# Fitting an antibody to a BrnT family toxin

The surface this antibody Fv covers on its target, a BrnT family toxin from Pseudomonadota, spans several strands, an adjoining loop, nearby helices and the C-terminal tail. All structures and binding outcomes here come from computation, and none has been measured.

Target: MEFEWDENKRLKTLRERKIDFVDMIDLWDDPRRQEVRDLRNNYGEPRFQTIGQSKFNIYFVVYTERVYEDGAEVIRIISARRANKKEREMYENRTFSARIVS

Starting antibody: VH: EVQLVESGPALVKPTQTLTLTCSFSGFDEDDFELQLSWIRQPPGKALEWLALIDDIIGDIYITYSSSLKTRLTISKDTSKSQVVLTMTNMDPVDTATYYCARALIDQEQGSVALGLWGRGTLVTVSS VL: QPVLTQPPSASGTPGQRVTISCSGSSSYIGSGTISWYQQVPGTAPKLLIYGNSNRLSGVPDRFSGSKSATSASLAISGLQSEDEADYYCAAYSSSGSDPTVFGGGTKLTVL

Co-folded model of the target and the binder:
């Protein structure tokens, strides 16, 4: 599985939030990772929200999936933050896909 | 508790630009998701959606009413906890109560509704 | 003109069941999701139903929503005098030229 991102966005997120997109790759090795497709807007490509673990923290990551002409599937990380209290509870209870943003 | 309050001029002259502010409060600092819409309602008439701004971790998505898009601009001022709508070239037919509303989004169903409304602000465009 | 069509008025007596229809294209109603709003004159609208049939917390269970491919309905059972208000449907579709569109509204009178 291959990953990509906007390098300027990675550096900004690292500077401002102390979160490196490189470390967010760990979420895809988390057997408890949960995801939901984000249908709220027409982004022009599939967009997803995922929650999972890297080291000892739970993260919320926005990503898209791209399929290139050679058939390569690549995960593009768009943004990342630490999960808030409600999201950590959803991670533990396996209820992230039933999330209501209100 | 999340709250929304609209503010702006009560009276505008024809051709002027209207600037409306939606001030929001009661958000958790860790909540990085806000979709806000502007809706108007002329006196005695139906609701009309104008624009939305959706902010997920600083990723901004904006859409305007297709019939009004050349007159509308929406932006978010995070430092002031405000969303600002401008509408150019005001006309007496634009007299309406203007509302801001926060979306309620059901991720499992993929649905979006207007879950929390401000009280609205009446804008009268002089004849 | 509203993209969604509602009857301009509806009426019933206390205790009756009334339905308010909302019709439109399959792209908004069929592919999208419907929400319903109550507006007491002089106040802001408030959400009753989202996602076609989900009641917002605090909304009485006598309010219910349903949807088919080109039509949606709000049903109010056990009609009460405080239900006298304007009711709006809205459709949400991220693929629509406007993601949210409203119906023209229905004035409900309780006799």
């Amino acid at each position: 599985m291959e990953f990509e991102w906007d390098e300027n966005k990675r550096l900004k997120t690292l500077r401002e939030r102390k979160i490196d997109f490189v470390d967010m790759i760990d979420l895809w090795d988390d057997p408890r990772r949960q995801e939901v497709r984000d249908l709220r807007n027409n982004y022009g490509e599939p967009r997803f929200q995922t929650i999972g673990q890297s080291k000892f923290n739970i993260y919320f990551v926005v990503y898209t999936e791209r399929v290139y002409e050679d058939g390569a599937e690549v995960i593009r990380i768009i943004s990342a933050r630490r999960a808030n209290k409600k999201e950590r509870e959803m991670y533990e209870n396996r209820t992230f896909s039933a999330r209501i943003v209100s | 508790e999340v709250q929304l309050v609209e503010s702006g001029p009560a009276l505008v002259k024809p051709t002027q630009t209207l600037t409306l502010t939606c001030s929001f409060s009661g958000f958790d600092e860790d909540d990085f998701e806000l979709q806000l819409s502007w809706i108007r309602q002329p006196p005695g008439k139906a609701l009309e959606w104008l624009a939305l701004i959706d902010d997920i971790i600083g990723d901004i998505y904006i859409t305007y009413s297709s019939s009004l898009k050349t007159r509308l601009t929406i932006s978010k001022d995070t430092s002031k906890s405000q969303v600002v709508l401008t509408m150019t070239n005001m006309d007496p037919v634009d007299t309406a109560t203007y509302y801001c509303a926060r979306a309620l989004i059901d991720q499992e169903q993929g649905s979006v509704a207007l879950g929390l409304w401000g009280r609205g602000t009446l804008v009268t465009v002089s004849s | 003109q509203p993209v969604l069509t509602q009857p301009p008025s509806a009426s019933g007596t206390p205790g009756q069941r009334v339905t308010i229809s909302c019709s439109g294209s399959s792209s908004y109603i069929g592919s999208g999701t419907i929400s319903w709003y109550q507006q007491v004159p002089g106040t802001a609208p408030k959400l009753l139903i989202y996602g076609n049939s989900n009641r917002l917390s605090g909304v009485p269970d006598r309010f219910s929503g349903s949807k088919s491919a080109t039509s949606a309905s709000l049903a109010i059972s056990g009609l009460q005098s405080e239900d006298e208000a304007d009711y709006y449907c809205a459709a949400y579709s991220s693929s629509g030229s406007d993601p949210t569109v409203f119906g023209g509204g229905t004035k409900l009178t309780v006799l």

H: and L: mark the antibody's heavy and light chains, unprefixed residues belong to the target, and each chain is numbered sequentially. Every variant is made from, and compared with, the best design so far.

## The heavy-chain loops and their margins

What does H:F32Y + H:E108T do?

Prediction: Little changes, and the starting design stays. In CDR-H1, H:Tyr32 grazes Arg81, Asn84 and Lys86, where phenylalanine has no lasting contact. In CDR-H3, H:Thr108 gives up a backbone hydrogen bond to Ser97, which appears dispensable.

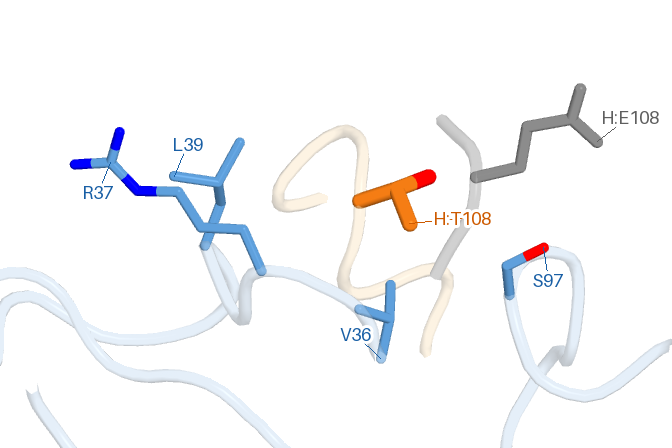
H:E108T near Val36, Arg37, Leu39 and Ser97, with the old side chain (gray) overlaid on the new pose, the new side chain orange and target residues blue. Dashes in these pictures mark polar contacts in a single prediction; the text counts only contacts that most of the models share.

How does H:F32A + H:A103L fare?

Prediction: A large predicted loss. Neither original residue does more than brush the target, yet the variant cannot be placed reliably. Removing a ring from CDR-H1 and adding bulk to CDR-H3 may disturb the loops' shapes.

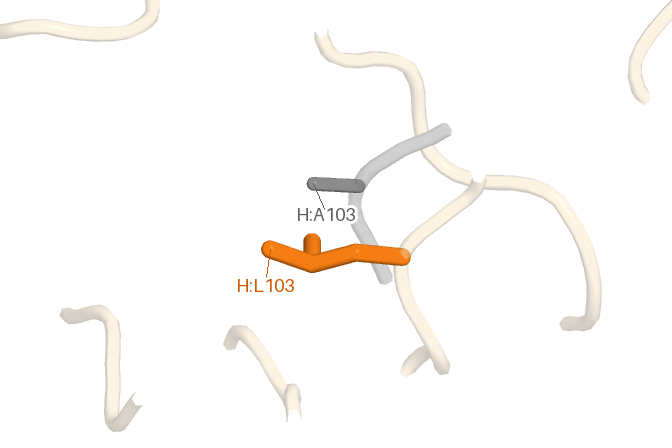
H:A103L, with no target residue close enough to draw.

What follows from H:D59A?

Prediction: The variant comes out about level and is not kept. CDR-H2 trades a salt bridge with Arg47 for alanine's nonpolar contact with Val62. New hydrogen bonds from the neighbouring backbone to Ser79 and Lys9 may compensate.

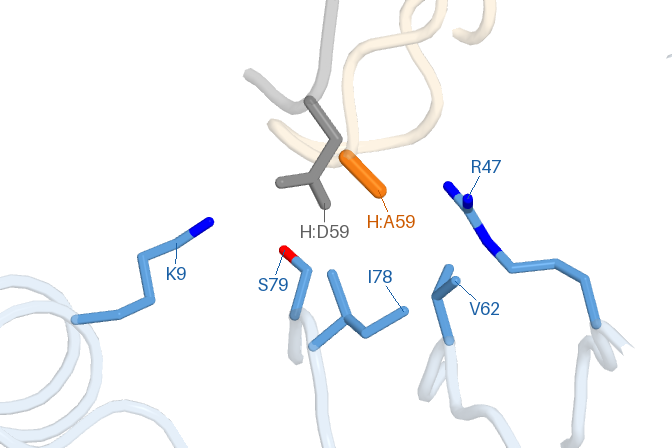
H:D59A with Lys9, Arg47, Val62 and Ser79.

What about H:F32Y + H:E33D + H:E108T?

Prediction: No appreciable change, so the starting design remains. H:Glu33 forms salt bridges with Arg40 and Arg99, whereas the shorter aspartate pairs with Arg81. An acid here seems able to switch partners. H:Tyr32 makes no lasting contact, and H:Thr108 again lacks the Ser97 bond.

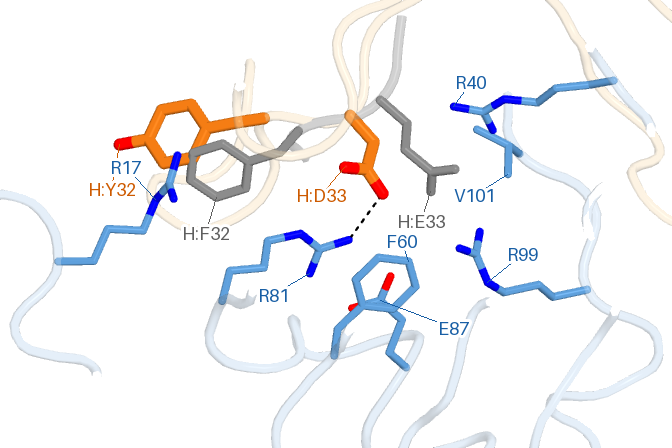
H:F32Y + H:E33D with Arg40, Arg81, Glu87 and Arg99.

How does H:D31G + L:Y50N compare?

Prediction: It roughly ties and is set aside. H:Asp31 only skims Asn84, as framework residue L:Tyr50 does Ile100, so there is apparently little to lose. Glycine remains marginal, and asparagine has no steady partner.

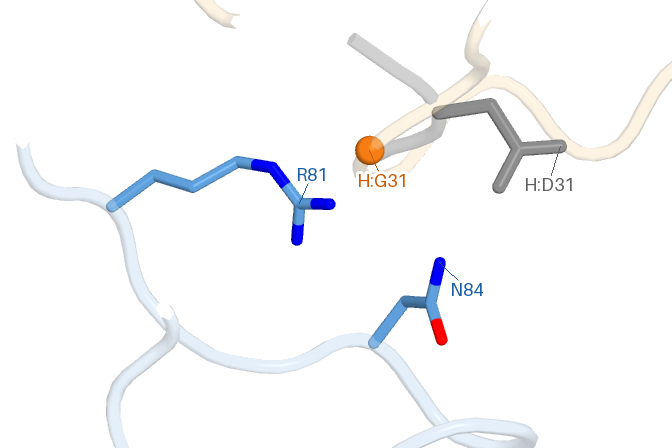
H:D31G beside Arg81 and Asn84.

What happens with H:G58D + H:Q107N + H:G115D?

Prediction: The modelled interface improves, making this the best design so far. Where glycine has no partner, H:Asp58 forms salt bridges with Lys12 and Arg17 on a helix, despite nearby Glu16. Shortening H:Gln107 shifts its backbone hydrogen bond from Arg99 to Leu39, keeps a bond to Gln49 and adds one to Arg40. H:Asp115 merely brushes Ser102. The new charge pairs plausibly help, but this variant cannot separate the edits.

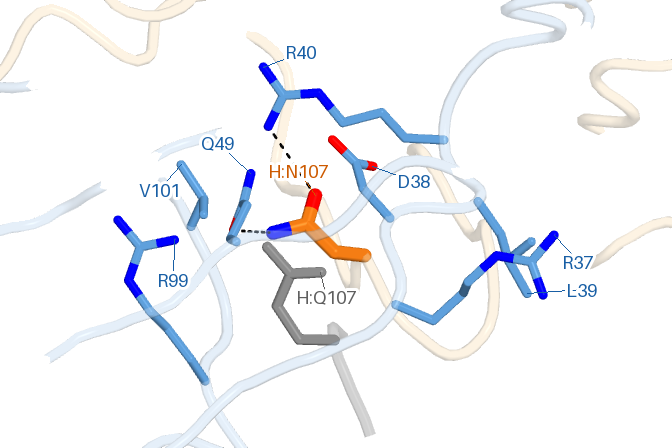
H:Q107N with Asp38, Leu39, Arg40, Gln49 and Arg99.

## Around Arg40, Asn84 and the tail

Where does H:D31S + H:G110V land?

Prediction: It comes out behind in the prediction. Both positions make closer contact than before: serine hydrogen-bonds to Asn84 and valine rests against Leu39. However, H:Asn107 loses its Gln49 bond and its backbone pairing with Leu39, so replacing a flexible glycine may distort CDR-H3.

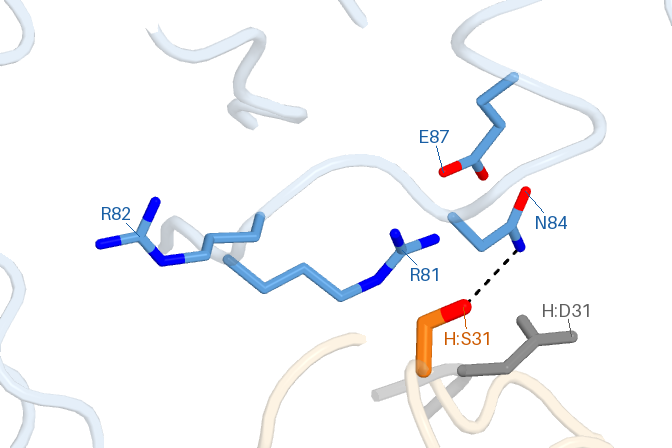
H:D31S with Arg81, Arg82, Asn84 and Glu87.

What is the effect of H:E33K + H:R102L?

Prediction: The modelled interface deteriorates sharply. Lysine pairs with Glu87 but forfeits the salt bridges to Arg40 and Arg99 and sits near positive Arg81. H:Leu102 loses arginine's contact with Ser102. Reversing a charge among arginines is a likely cost, though it is not tested alone.

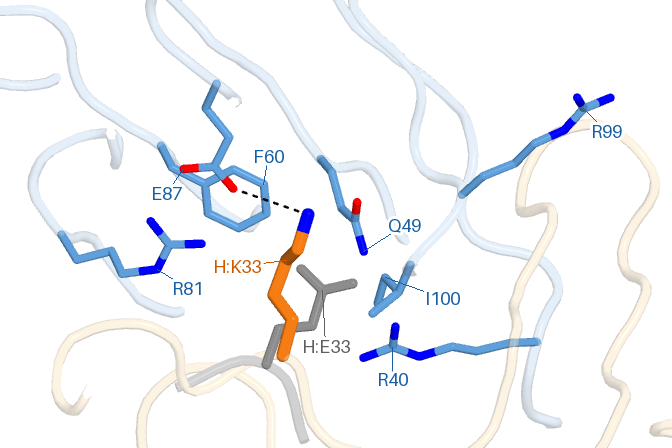
H:E33K with Arg40, Arg81, Glu87 and Arg99.

What does H:I105W bring?

Prediction: A predicted loss. Tryptophan keeps isoleucine's Arg40 contact and backbone bond to Val101, and also leans against Val101. Nearby, H:Asp106 leaves Ile100 and H:Asn107 shifts from Asp38 toward Arg99, suggesting that the large ring displaces its neighbours.

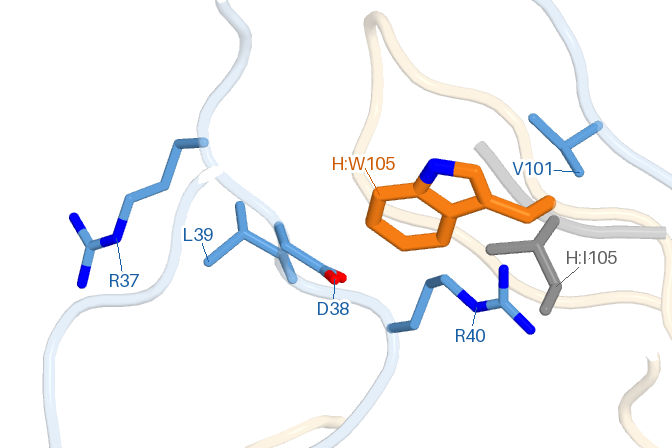
H:I105W with Asp38, Leu39, Arg40 and Val101.

How does H:A103S + L:S93Q turn out?

Prediction: A predicted gain, and both edits carry forward. H:Ser103 skims Val101 and Ser102 just as alanine does, and neither L:Ser93 nor L:Gln93 in CDR-L3 engages the target. Elsewhere, H:Gln35 gains a hydrogen bond to Asn41 while H:Glu33 loses its Arg40 salt bridge. The contacts do not readily explain the gain.

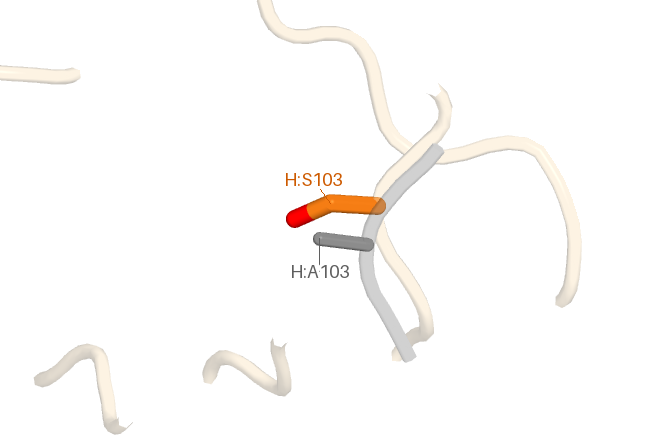
H:A103S, with no target residue near enough to show.

What comes of H:N107L?

Prediction: It comes out ahead in the prediction and becomes the best design so far. Leucine gives up asparagine's hydrogen bonds to Arg40 and Gln49 but keeps the backbone bond to Leu39. Its contacts extend from Val36 and Asp38 to Arg99 and Val101. A nonpolar side chain seems to suit this space between valines. H:Asp31 also gains a salt bridge with Arg17.

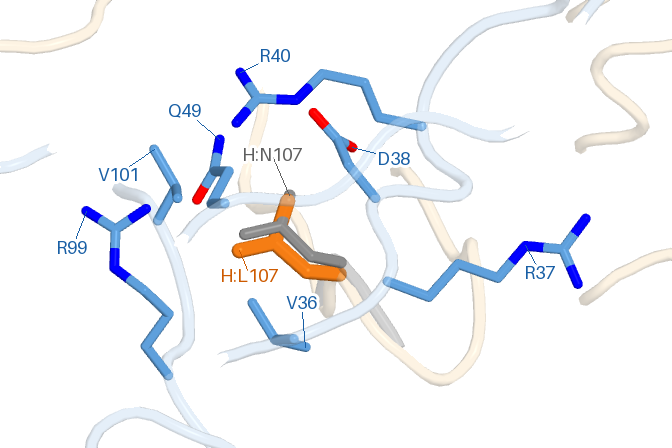
H:N107L with Val36, Asp38, Arg99 and Val101.

## The strands and flanking loops

How does H:D31S + H:I57L + H:I105Q perform?

Prediction: It falls far behind in the prediction. H:Ser31 loses aspartate's salt bridge to Arg17. H:Leu57 stays against Ser79, Ala80 and Arg81 but exchanges Phe60 for Arg17. H:Gln105 keeps isoleucine's contacts and hydrogen-bonds to Arg40, which loses its salt bridge to H:Glu33. Lost charge pairs and a poorer nonpolar fit could both contribute.

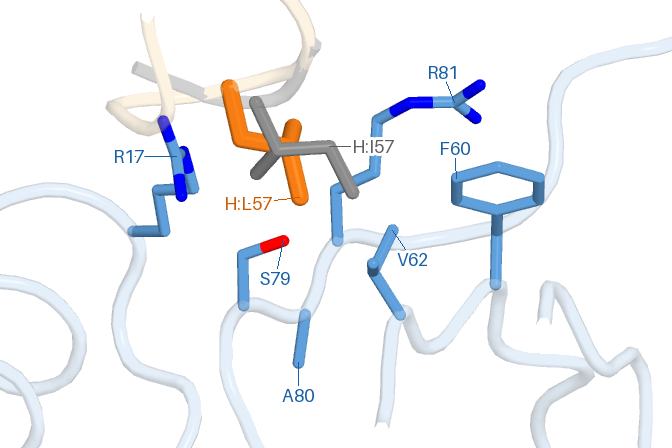
H:I57L with Arg17, Phe60, Ser79, Ala80 and Arg81.

And H:E29L + L:S94G?

Prediction: The modelled interface deteriorates. H:Glu29 lies against Asn84 and hydrogen-bonds to the Lys85 backbone, while leucine does neither. L:Gly94 loses serine's contact with Asn41 and only grazes Asn42. Either loss could matter.

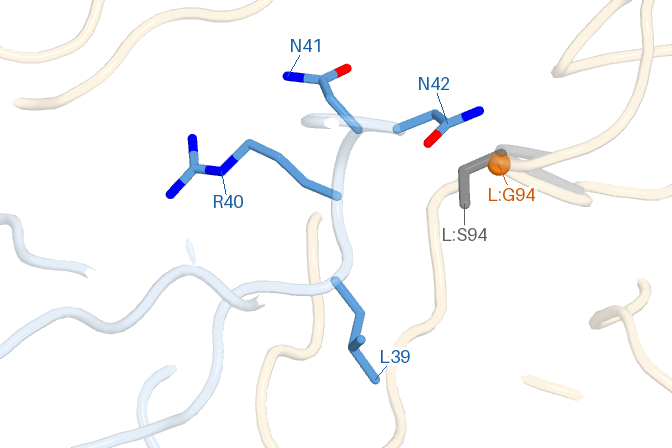
L:S94G with Leu39, Arg40, Asn41 and Asn42.

## Between Arg40 and the C-terminus

What results from H:I105E + H:L107S + H:D115Q?

Prediction: The predicted loss is large. H:Glu105 gains salt bridges to Arg40 and Arg99 but loses its backbone bond and packing with Val101. H:Ser107 hydrogen-bonds to Arg40 while giving up Val36, Arg99 and Val101, and H:Gln115 stays peripheral. New polar contacts apparently cannot replace the hold on the tail.

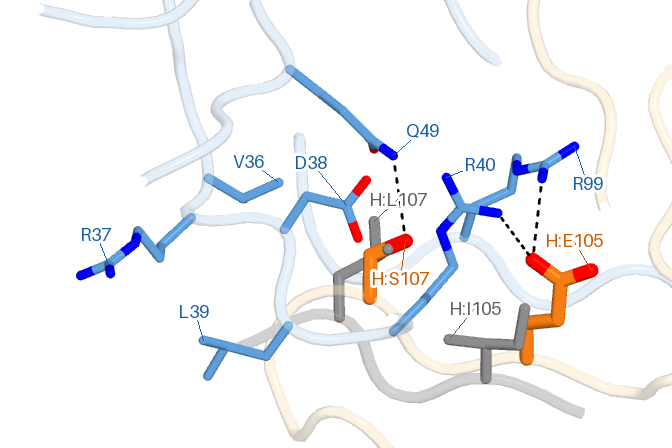
H:I105E + H:L107S with Val36, Asp38, Arg40 and Arg99.

What does H:D115G do?

Prediction: The outcome is essentially unchanged, and aspartate stays. Restoring glycine removes only a glancing contact with Ser102 at this position, suggesting that H:Asp115 contributes little to this design.

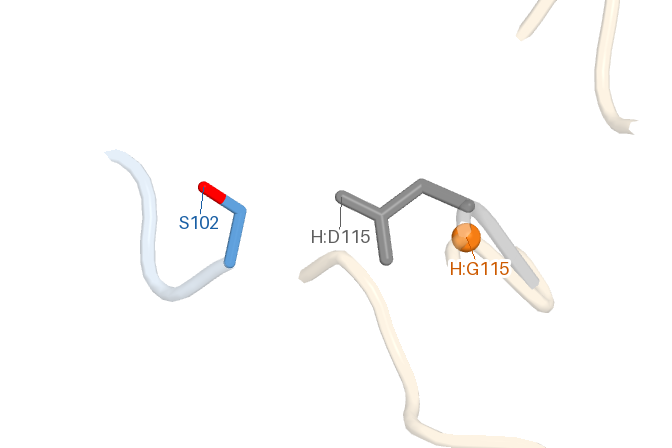
H:D115G beside Ser102.

How does H:E33W + H:V112I fare?

Prediction: The modelled interface deteriorates greatly. H:Ile112 meets Arg40 more fully than valine does, but H:Trp33 only brushes Arg40 and Arg81. Losing glutamate's salt bridges to Arg40 and Arg99 is a plausible cause, although the edits are not separated.

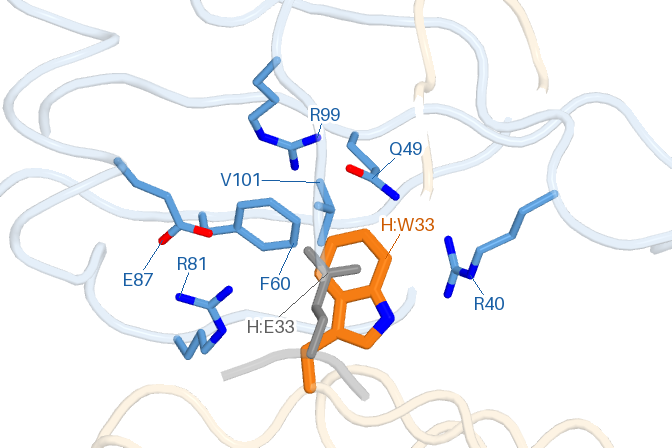
H:E33W with Arg40, Arg81, Glu87 and Arg99.

## The whole interface

The best design overall carries H:G58D + H:A103S + H:Q107L + H:G115D + L:S93Q. It comes out far ahead of the start in the prediction, with a confidently modelled interface.

Final antibody: VH: EVQLVESGPALVKPTQTLTLTCSFSGFDEDDFELQLSWIRQPPGKALEWLALIDDIIDDIYITYSSSLKTRLTISKDTSKSQVVLTMTNMDPVDTATYYCARSLIDLEQGSVALDLWGRGTLVTVSS VL: QPVLTQPPSASGTPGQRVTISCSGSSSYIGSGTISWYQQVPGTAPKLLIYGNSNRLSGVPDRFSGSKSATSASLAISGLQSEDEADYYCAAYQSSGSDPTVFGGGTKLTVL

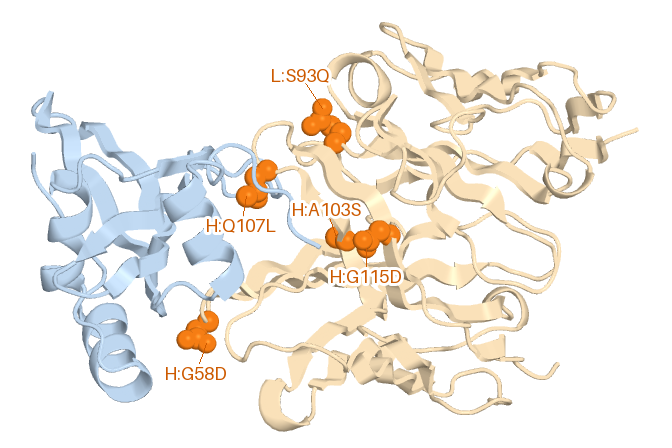
The final complex, with the target pale blue, the antibody pale orange and side chains that differ from the start as orange spheres.

The predictions favor acids facing the target's arginines: H:Glu33 at Arg40 and Arg99, H:Asp54 at Arg40, and H:Asp31 and H:Asp58 at Arg17. Aspartate is tolerated in place of H:Glu33, and the H:Asp59 salt bridge is replaceable.

They also favor medium-sized nonpolar side chains, most clearly H:Leu107 between Val36 and Val101, along with H:Ile105 against Arg40 and Val101 and H:Ile57 by Phe60. Backbone hydrogen bonds tie CDR-H3 to Leu39 and Val101. H:Tyr61 and L:Tyr92 cover the loop from Arg40 to Tyr43, though they, like H:Asp54, are never varied.

The predictions argue against tryptophan at H:105. Less certainly, because the edits come in combinations, they disfavor lysine or tryptophan at H:33, polar side chains at H:105, and giving up contact with the tail for extra polar bonds.